The target is Sel1 domain protein repeat-containing protein from Candidatus Amoebophilus asiaticus, possibly one domain of it.

Target sequence: MYQYGESVDKDYVKVVGWYQKAAAQGLARAQHNLGILYANGRGINKDEEQAVAWHQKAAEQGNMYAQNNLGDMYHKGWGVEKNDIKALKWYERAASQGDAEVQYNLERMYYNGWG

Starting binder, 64 residues: QKKSAAGDENETEEERRARENGLPDDIEMLMRYQGVAIQRGNDELLRRASKKLLRALEAAEKAQ

Co-folded model of the target and the binder:
């Protein structure tokens, strides 16, 4: 069984330290990645409420990946009360940035029978 | 559309680009690739992106 540090190397651990500093200074990409870390518990104790808080900060700054992840968290009820209206809102904001990957994710939602 | 079909084993765009083109030198792009690797559980991409990103961050800090 892998625990903190077993499947991650020392380069990863040092990068996490950089994220913590940069996120505190307002860098949206670091906030997004810190949210991912808290959601997954890799190198940091898993904490879904912290993940939502960091993803929300990055999403409010327009980081489309954080918007997408925040949509997932509302859709699944991870760290927040499940709310598909808010999930759609965040997914649509990510999609409005025109990235083909985000458009593909919306297509997957519709293809899976939603809507 | 360049991505693999939806379902199991489908790749994100970042995973496809990293497989086809390698990793860029840009810190912002490397942070994006690492984030994807963490979320996807892609340990190979995570190791590659983390290594290159750390080198770039340390170089940028020393240039201050």
């Amino acid at each position: 069984m892998y625990q903190y540090g077993e499947s991650v190397d020392k380069d990863y651990v040092k990068v996490v330290g950089w994220y913590q500093k940069a996120a505190a200074q307002g860098l949206a990409r670091a906030q997004h990645n810190l949210g991912i870390l808290y959601a997954n518990g890799r190198g940091i104790n898993k904490d879904e409420e912290q993940a939502v808080a960091w993803h929300q900060k990055a999403a409010e700054q327009g980081n489309m990946y954080a918007q997408n992840n925040l949509g997932d968290m509302y859709h699944k009820g991870w760290g927040v009360e499940k709310n598909d209206i808010k999930a759609l809102k965040w997914y649509e904001r990510a999609a409005s940035q025109g990235d083909a990957e985000v458009q593909y994710n919306l297509e997957r939602m519709y293809y899976n029978g939603w809507g | 559309q360049k991505k693999s079909a939806a379902g199991d084993e489908n790749e994100t765009e970042e995973e496809r680009r990293a497989r086809e083109n390698g990793l860029p030198d840009d810190i912002e792009m490397l942070m994006r690739y690492q984030g994807v690797a963490i979320q996807r559980g892609n340990d190979e991409l995570l190791r590659r992106a983390s290594k290159k990103l750390l080198r770039a961050l340390e170089a940028a800090e020393k240039a201050q």

Everything below, structures and outcomes alike, is computed by a structure prediction model, and none of it has been tested in the lab.

The first variant carries two neighbouring substitutions in helix 3 of the binder, L46D and R47M. Its predicted binding is weaker than that of the starting design, which stays the current lead. In the lead, binder L46 lies against target Y12, while binder R47 makes only slight contact with target D9. The new D46 forms a salt bridge with target R42 instead, and M47 just grazes Y12. The binder also shifts: I38 loses its packing on target Y12 and L37, and L53 loses V15. A likely reason is that the new ion pair doesn't repay the lost apolar contact, though the two substitutions can't be separated here.

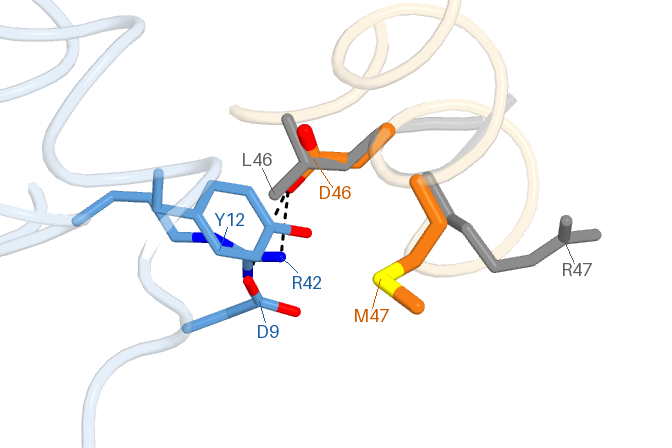
Close-up of L46D and R47M with target residues D9, Y12 and R42; the old side chains are gray, the new ones orange and the target's residues blue. In every panel, a dashed line is a polar contact in that particular model; the text counts only contacts that most of the models share.

Next comes L57Y, near the end of helix 3. This variant is inferior by the score, and the lead is unchanged. Binder L57 packs on target W18. With tyrosine there, the model gives no placement of the side chain that can be trusted, so there are no new contacts to interpret. Tyrosine is larger than leucine and carries a polar hydroxyl, and either feature may suit the space beside W18 poorly.

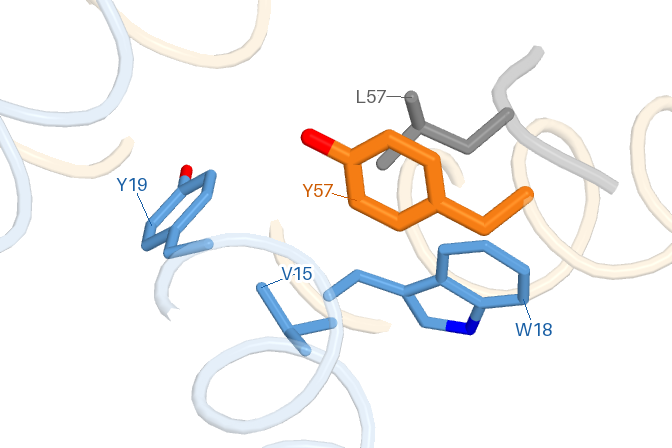
Close-up of L57Y with target residues V15, W18 and Y19.

The next variant returns to position 46 with L46V, exchanging one apolar side chain for a smaller one. It is superior by the score and becomes the current lead. Where binder L46 packs on target Y12 alone, V46 packs on both Y12 and R42. The added contact with the carbon-rich part of the arginine side chain is a plausible source of the gain, and Y12 keeps an apolar partner.

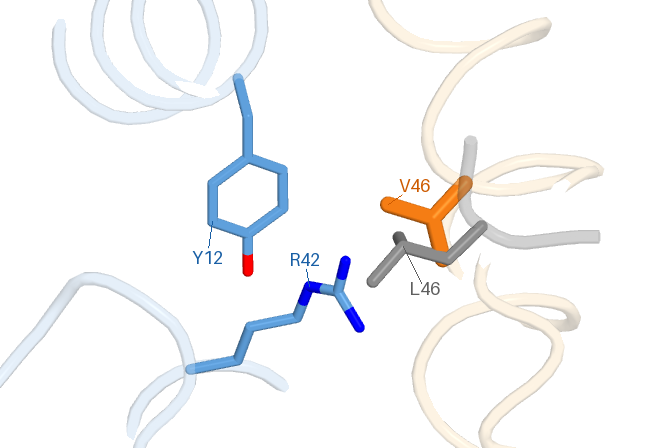
Close-up of L46V with target residues Y12 and R42.

Q1A and V46D are then made together on that lead. Predicted binding is weaker, so V46 stays. Residue 1 of the binder sits in a loop and has no steady contact with the target, either as glutamine or as alanine. At position 46, the aspartate keeps some packing on target Y12, adds a hydrogen bond to it and forms a salt bridge with R42. Elsewhere the binder shifts, and contacts are lost from M31 to target A30, from I38 to Y12 and from S50 to D11. Aspartate at position 46 has now appeared in two inferior variants, each time with a different companion. Its charge is probably a poor match for a spot where apolar side chains pack well.

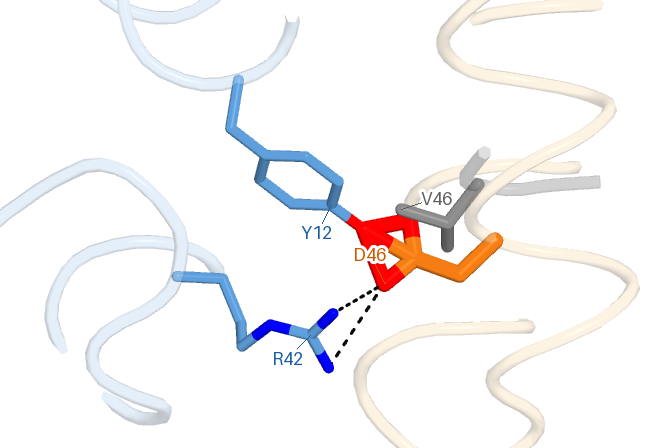
Close-up of V46D with target residues Y12 and R42.

L57I keeps position 57 apolar and changes only the shape of the side chain. Predicted binding is stronger, and the lead now carries I57 as well as V46. The isoleucine packs on target W18 just as the leucine does. Around it, the model actually loses some contacts: binder I38 no longer packs on target Y12 and N40, and Q39 gives up a hydrogen bond to N69. The listed contacts therefore don't explain the improvement.

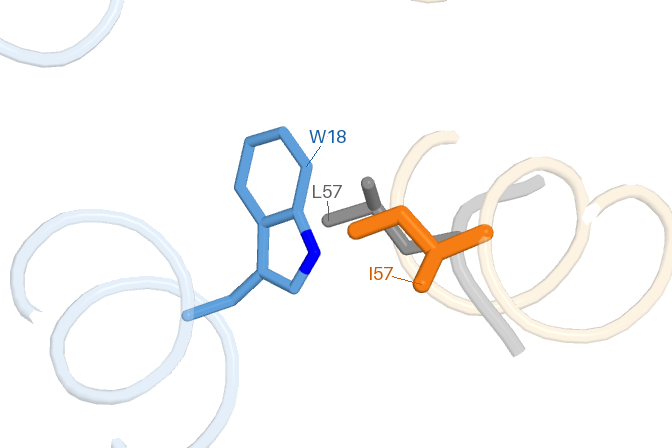
Close-up of L57I with target residue W18.

Q39H, in helix 2, and D43K, at the start of helix 3, are introduced together. By the score the pair is inferior to the current lead, which keeps Q39 and D43. Binder Q39 packs on target I36, whereas H39 has only slight contact with I36, N40 and R42. Binder D43 forms a salt bridge with target R42; K43 can't, and turns to target M1, packing on it and hydrogen-bonding to its backbone. Losing an attraction between opposite charges, and placing a lysine in an area that holds an arginine, may well cost binding, but the share due to each substitution is unknown.

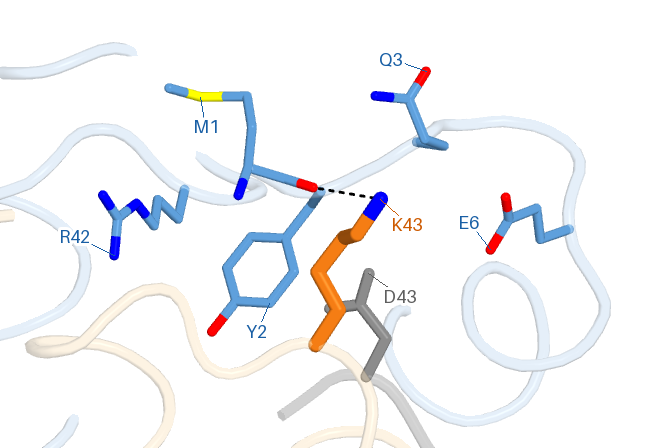
Close-up of D43K with target residues M1, Y2, Q3, E6 and R42.

The following variant combines K3Y, in the binder's N-terminal loop, with Q34H, in helix 2. It is superior by the score, and both substitutions pass into the lead. Binder K3 has no steady contact with the target, while Y3 packs on A39, N69 and M73. Binder Q34 packs on and hydrogen-bonds to target Y19; H34 does both and also packs on Y12 and V15. Binder I38 regains Y12 and N40, and V46 packs on R42, although M31 loses A30 and R32 loses R29. The larger contact made by two aromatic side chains is a reasonable explanation, but which of them matters more remains open.

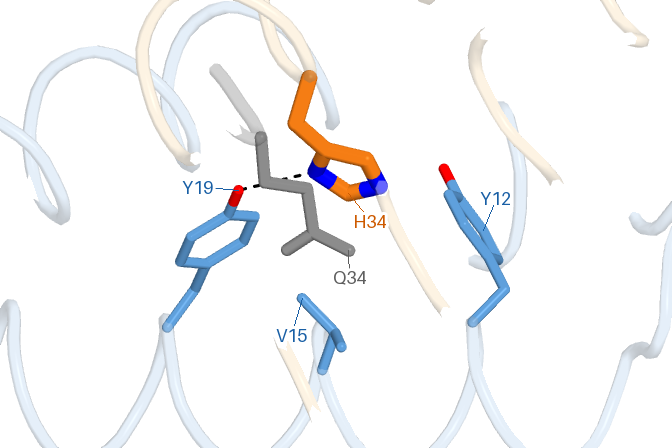
Close-up of Q34H with target residues Y12, V15 and Y19.

R47E reverses a charge in helix 3. Predicted binding is essentially unchanged, and the lead keeps R47. In the lead, this binder arginine makes only slight contact with target S7. The glutamate comes near target D9, which has the same charge. That should be mildly unfavorable, yet no clear penalty appears, perhaps because the position lies at the margin of the interface.

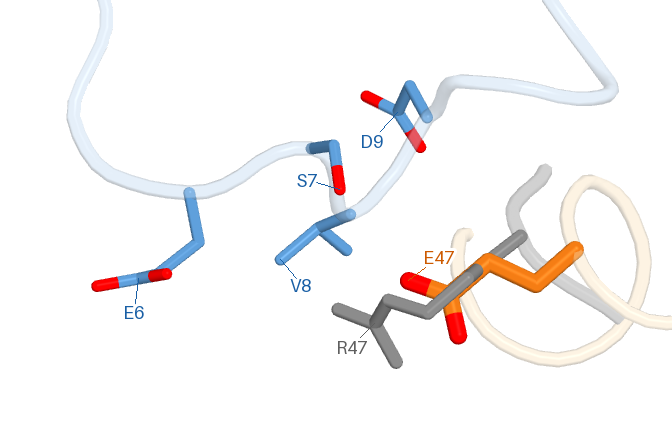
Close-up of R47E with target residues E6, S7, V8 and D9.

Q1L, in the N-terminal loop, is paired with L54S, in helix 3. The variant scores level with the current lead, which isn't replaced. Residue 1 still has no steady contact with the target. Binder L54 packs on target D11, K14 and V15; S54 keeps only D11, and adds a hydrogen bond to it. The binder shifts, and two neighbours gain contacts: K51 packs on D11, and E58 forms a salt bridge with K14. These polar gains may offset the apolar contact that is lost.

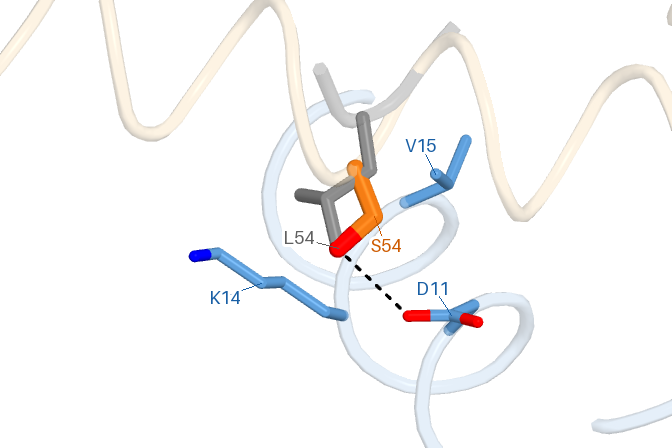
Close-up of L54S with target residues D11, K14 and V15.

G35A places a methyl group on helix 2, where the lead has none. There is no real change in predicted binding, and G35 stays. The glycine lies close to target N33 and I36 with only slight contact, and the alanine does much the same, reaching H32 as well. Binder M31 gains packing on target A30. The added group is small, which fits with so little change.

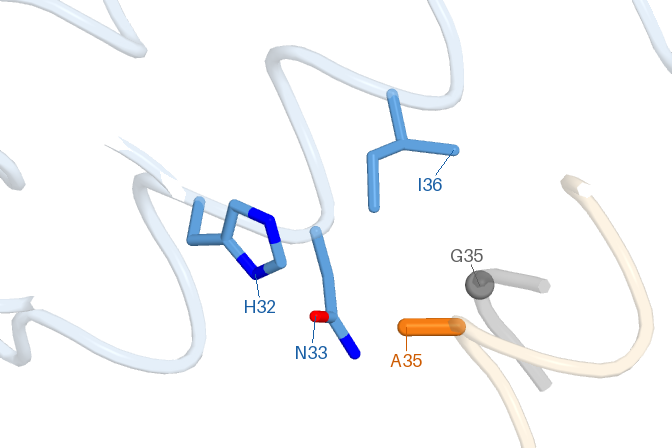
Close-up of G35A with target residues H32, N33 and I36.

R32I, also in helix 2, replaces a long charged side chain with an apolar one. The score can't separate this variant from the current lead, and R32 is retained. Binder R32 packs on target Y65 and hydrogen-bonds to it. I32 loses the hydrogen bond but packs on both Y65 and R29, and after a shift in the binder, E14 in helix 1 makes a hydrogen bond to Y65. One polar contact is thus exchanged for another nearby, which may be why the result is even.

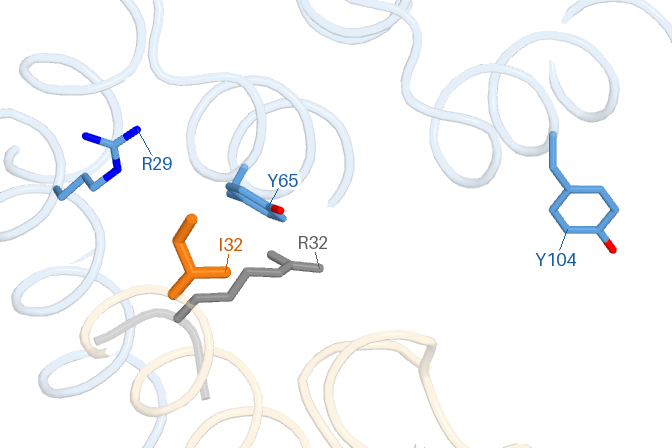
Close-up of R32I with target residues R29, Y65 and Y104.

Two substitutions already seen separately, Q1L and G35A, now come together. Predicted binding is on a par with the lead, which stands. L1 has no steady contact with the target, and A35 again only skims H32, N33 and I36. M31 gains target A30 as before, while R32 loses its hydrogen bond to Y65 as the binder shifts. Neither side chain adds much at the interface, in keeping with the flat result.

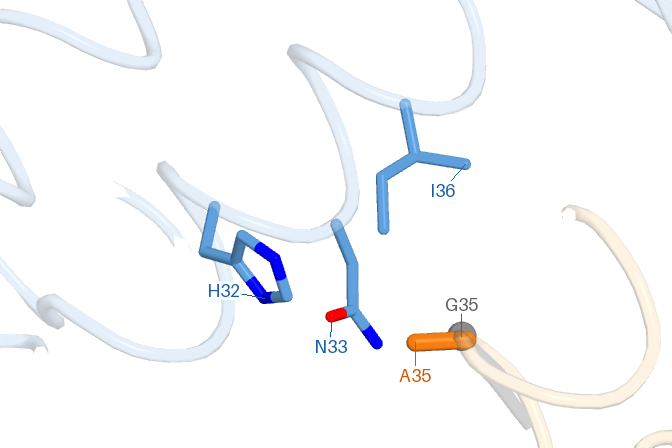
Close-up of G35A, here combined with Q1L, with target residues H32, N33 and I36.

Q39E gives helix 2 a negative charge with almost no change in size. The variant is neither better nor worse by the score, so Q39 remains. Both side chains pack on target I36, and the glutamate adds a hydrogen bond to N69. The binder's placement shifts a little from that of the lead, but the extra hydrogen bond brings no visible benefit.

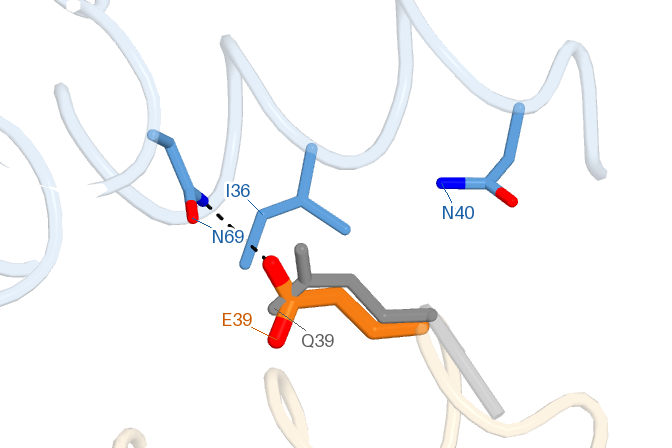
Close-up of Q39E with target residues I36, N40 and N69.

I38K puts a charged side chain in the middle of helix 2. Predicted binding is far weaker, and the lead keeps I38. This isoleucine packs on target Y12, I36, L37 and N40, a largely apolar group. The lysine makes none of these contacts: the model places the binder differently on the target, with K38 hydrogen-bonding to the backbone of Q25. Burying a positive charge among apolar side chains is costly, which probably accounts for the loss of the original placement.

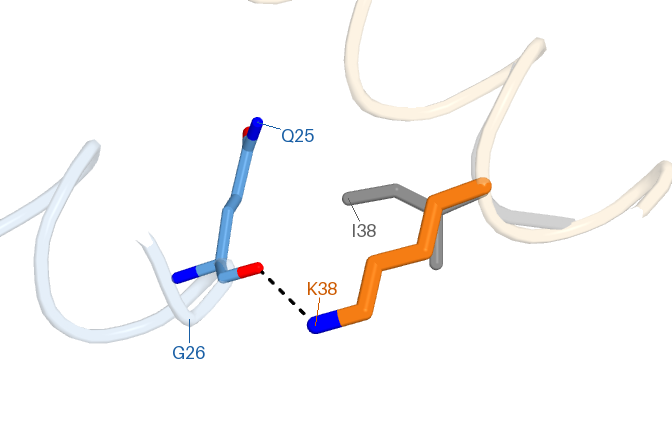
Close-up of I38K with target residues Q25 and G26, the old binder laid onto the new pose.

V46I lengthens the side chain at position 46 by one carbon. It matches the current lead by the score, and V46 stays. Valine and isoleucine both pack on target Y12 and R42, though the binder shifts somewhat. With the same contacts and the same apolar character, an even result is unsurprising.

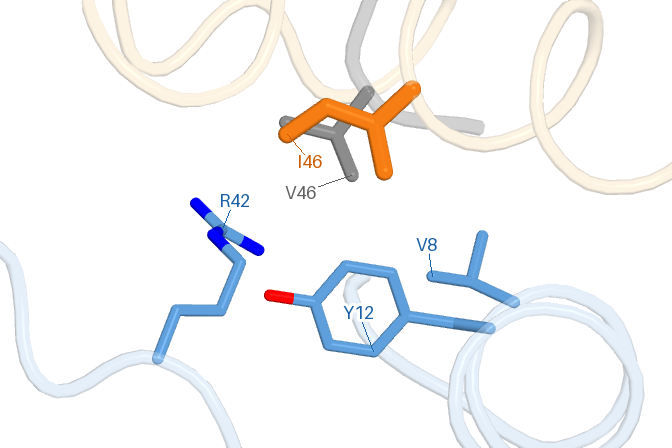
Close-up of V46I with target residues V8, Y12 and R42.

Y3K and G35K add two lysines, one in the N-terminal loop and one in helix 2. The variant is inferior by a wide margin, and the lead keeps Y3 and G35. K3 has no steady contact with the target, so the packing of Y3 on A39, N69 and M73 is gone. K35 does gain contact, packing on target H32 and I36, and M31 again picks up A30. Loss of the aromatic contact is one plausible cause and the new charge beside I36 is another; this pairing can't tell them apart.

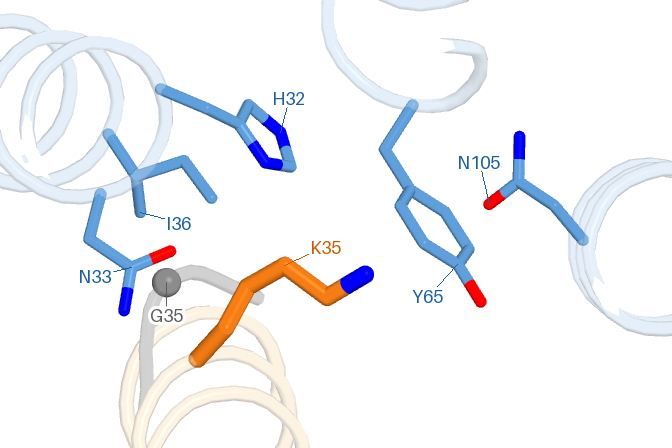
Close-up of G35K with target residues H32, N33, I36, Y65 and N105.

M31Y and H34N alter two contact residues of helix 2 at once. Predicted binding falls sharply, and M31 and H34 are kept. In the lead, binder M31 packs on target W18, Y19, L27 and R29, and its backbone hydrogen-bonds to N33. Binder H34 packs on Y12, V15 and Y19 and hydrogen-bonds to Y19. With both replaced, the model can't place either new side chain reliably. Tyrosine may be too bulky and rigid for the space methionine fills, and asparagine is smaller than histidine, but the two effects are not separated.

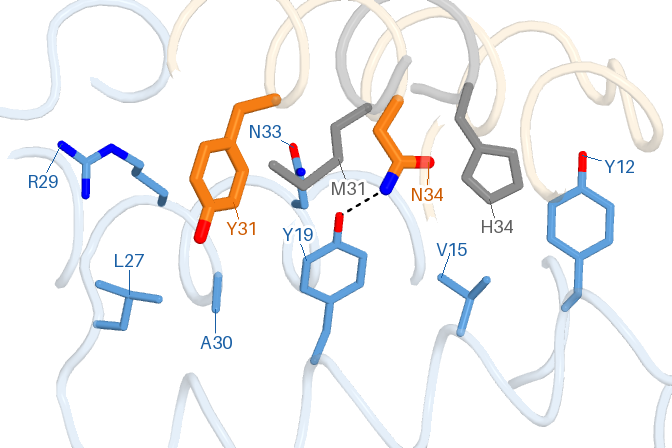
Close-up of M31Y and H34N with target residues Y12, V15, Y19, L27, R29, A30 and N33.

Q1M is another substitution at the free N-terminal end. Predicted binding holds steady, and Q1 stays. Neither glutamine nor methionine has a steady contact with the target. The binder shifts, but no change in specific contacts accompanies this.

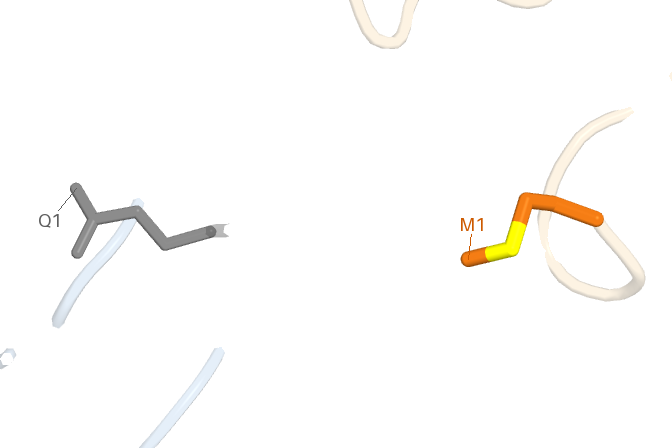
Close-up of Q1M, the old binder laid onto the new pose, with no target residue close enough to be drawn.

D25M falls in the loop just before helix 2. This variant is inferior by the score, and the lead keeps D25. Neither side chain has a steady contact with the target, and although the binder shifts, the contacts don't explain the result. An effect on the binder's own fold is possible, but nothing here shows it.

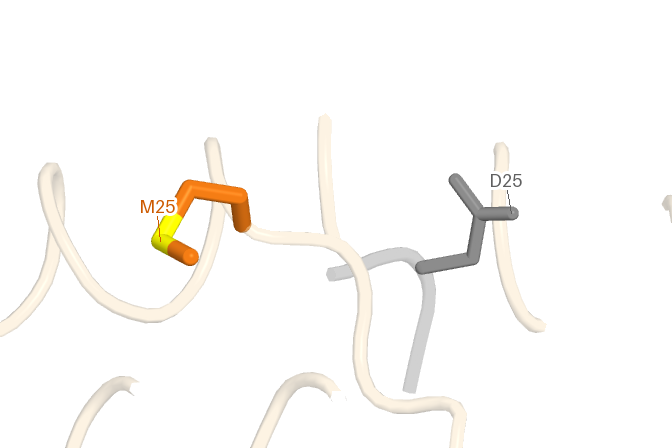
Close-up of D25M, the old binder laid onto the new pose, with no target residue close enough to be drawn.

The overall best design is therefore the lead carrying K3Y, Q34H, L46V and L57I, and its predicted binding is far stronger than that of the starting design.

Final binder: QKYSAAGDENETEEERRARENGLPDDIEMLMRYHGVAIQRGNDELVRRASKKLLRAIEAAEKAQ

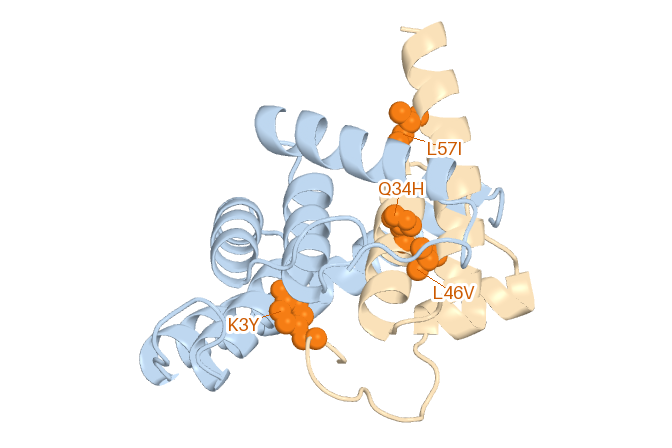
The whole final complex, with the target in pale blue, the binder in pale orange and the side chains that differ from the start as orange spheres.

Taken together, the predictions favor a binder that sets an apolar and aromatic surface, carried by helices 2 and 3, against this target, with a few polar contacts around it. Position 38 has the clearest requirement: an apolar side chain for target Y12, I36 and L37, and no lysine. Position 46 favors valine or isoleucine, which reach both Y12 and R42; leucine is somewhat inferior, and aspartate does poorly in both of its pairings despite its salt bridge. Position 57, against W18, favors isoleucine over leucine and disfavors tyrosine.

Positions 31 and 34 appear to want methionine and histidine, which cover W18, Y19 and their neighbours, though their replacements were tried only together. An aromatic residue at position 3 looks useful for reaching A39, N69 and M73, but it arrived with Q34H and was removed along with G35K, so its own share is uncertain. Aspartate at position 43 suits R42, and lysine there is best avoided, with the caution that it was tried only beside Q39H.

Other positions are more forgiving. Position 32 accepts arginine or isoleucine, position 39 glutamine or glutamate, position 35 glycine or alanine, and position 47 arginine or glutamate. Serine at position 54 is tolerated in the one pairing tried. Position 1 touches nothing and seems free to vary. Position 25 also lies away from the target, yet methionine there is unfavorable, so lack of contact alone doesn't make a position safe to change.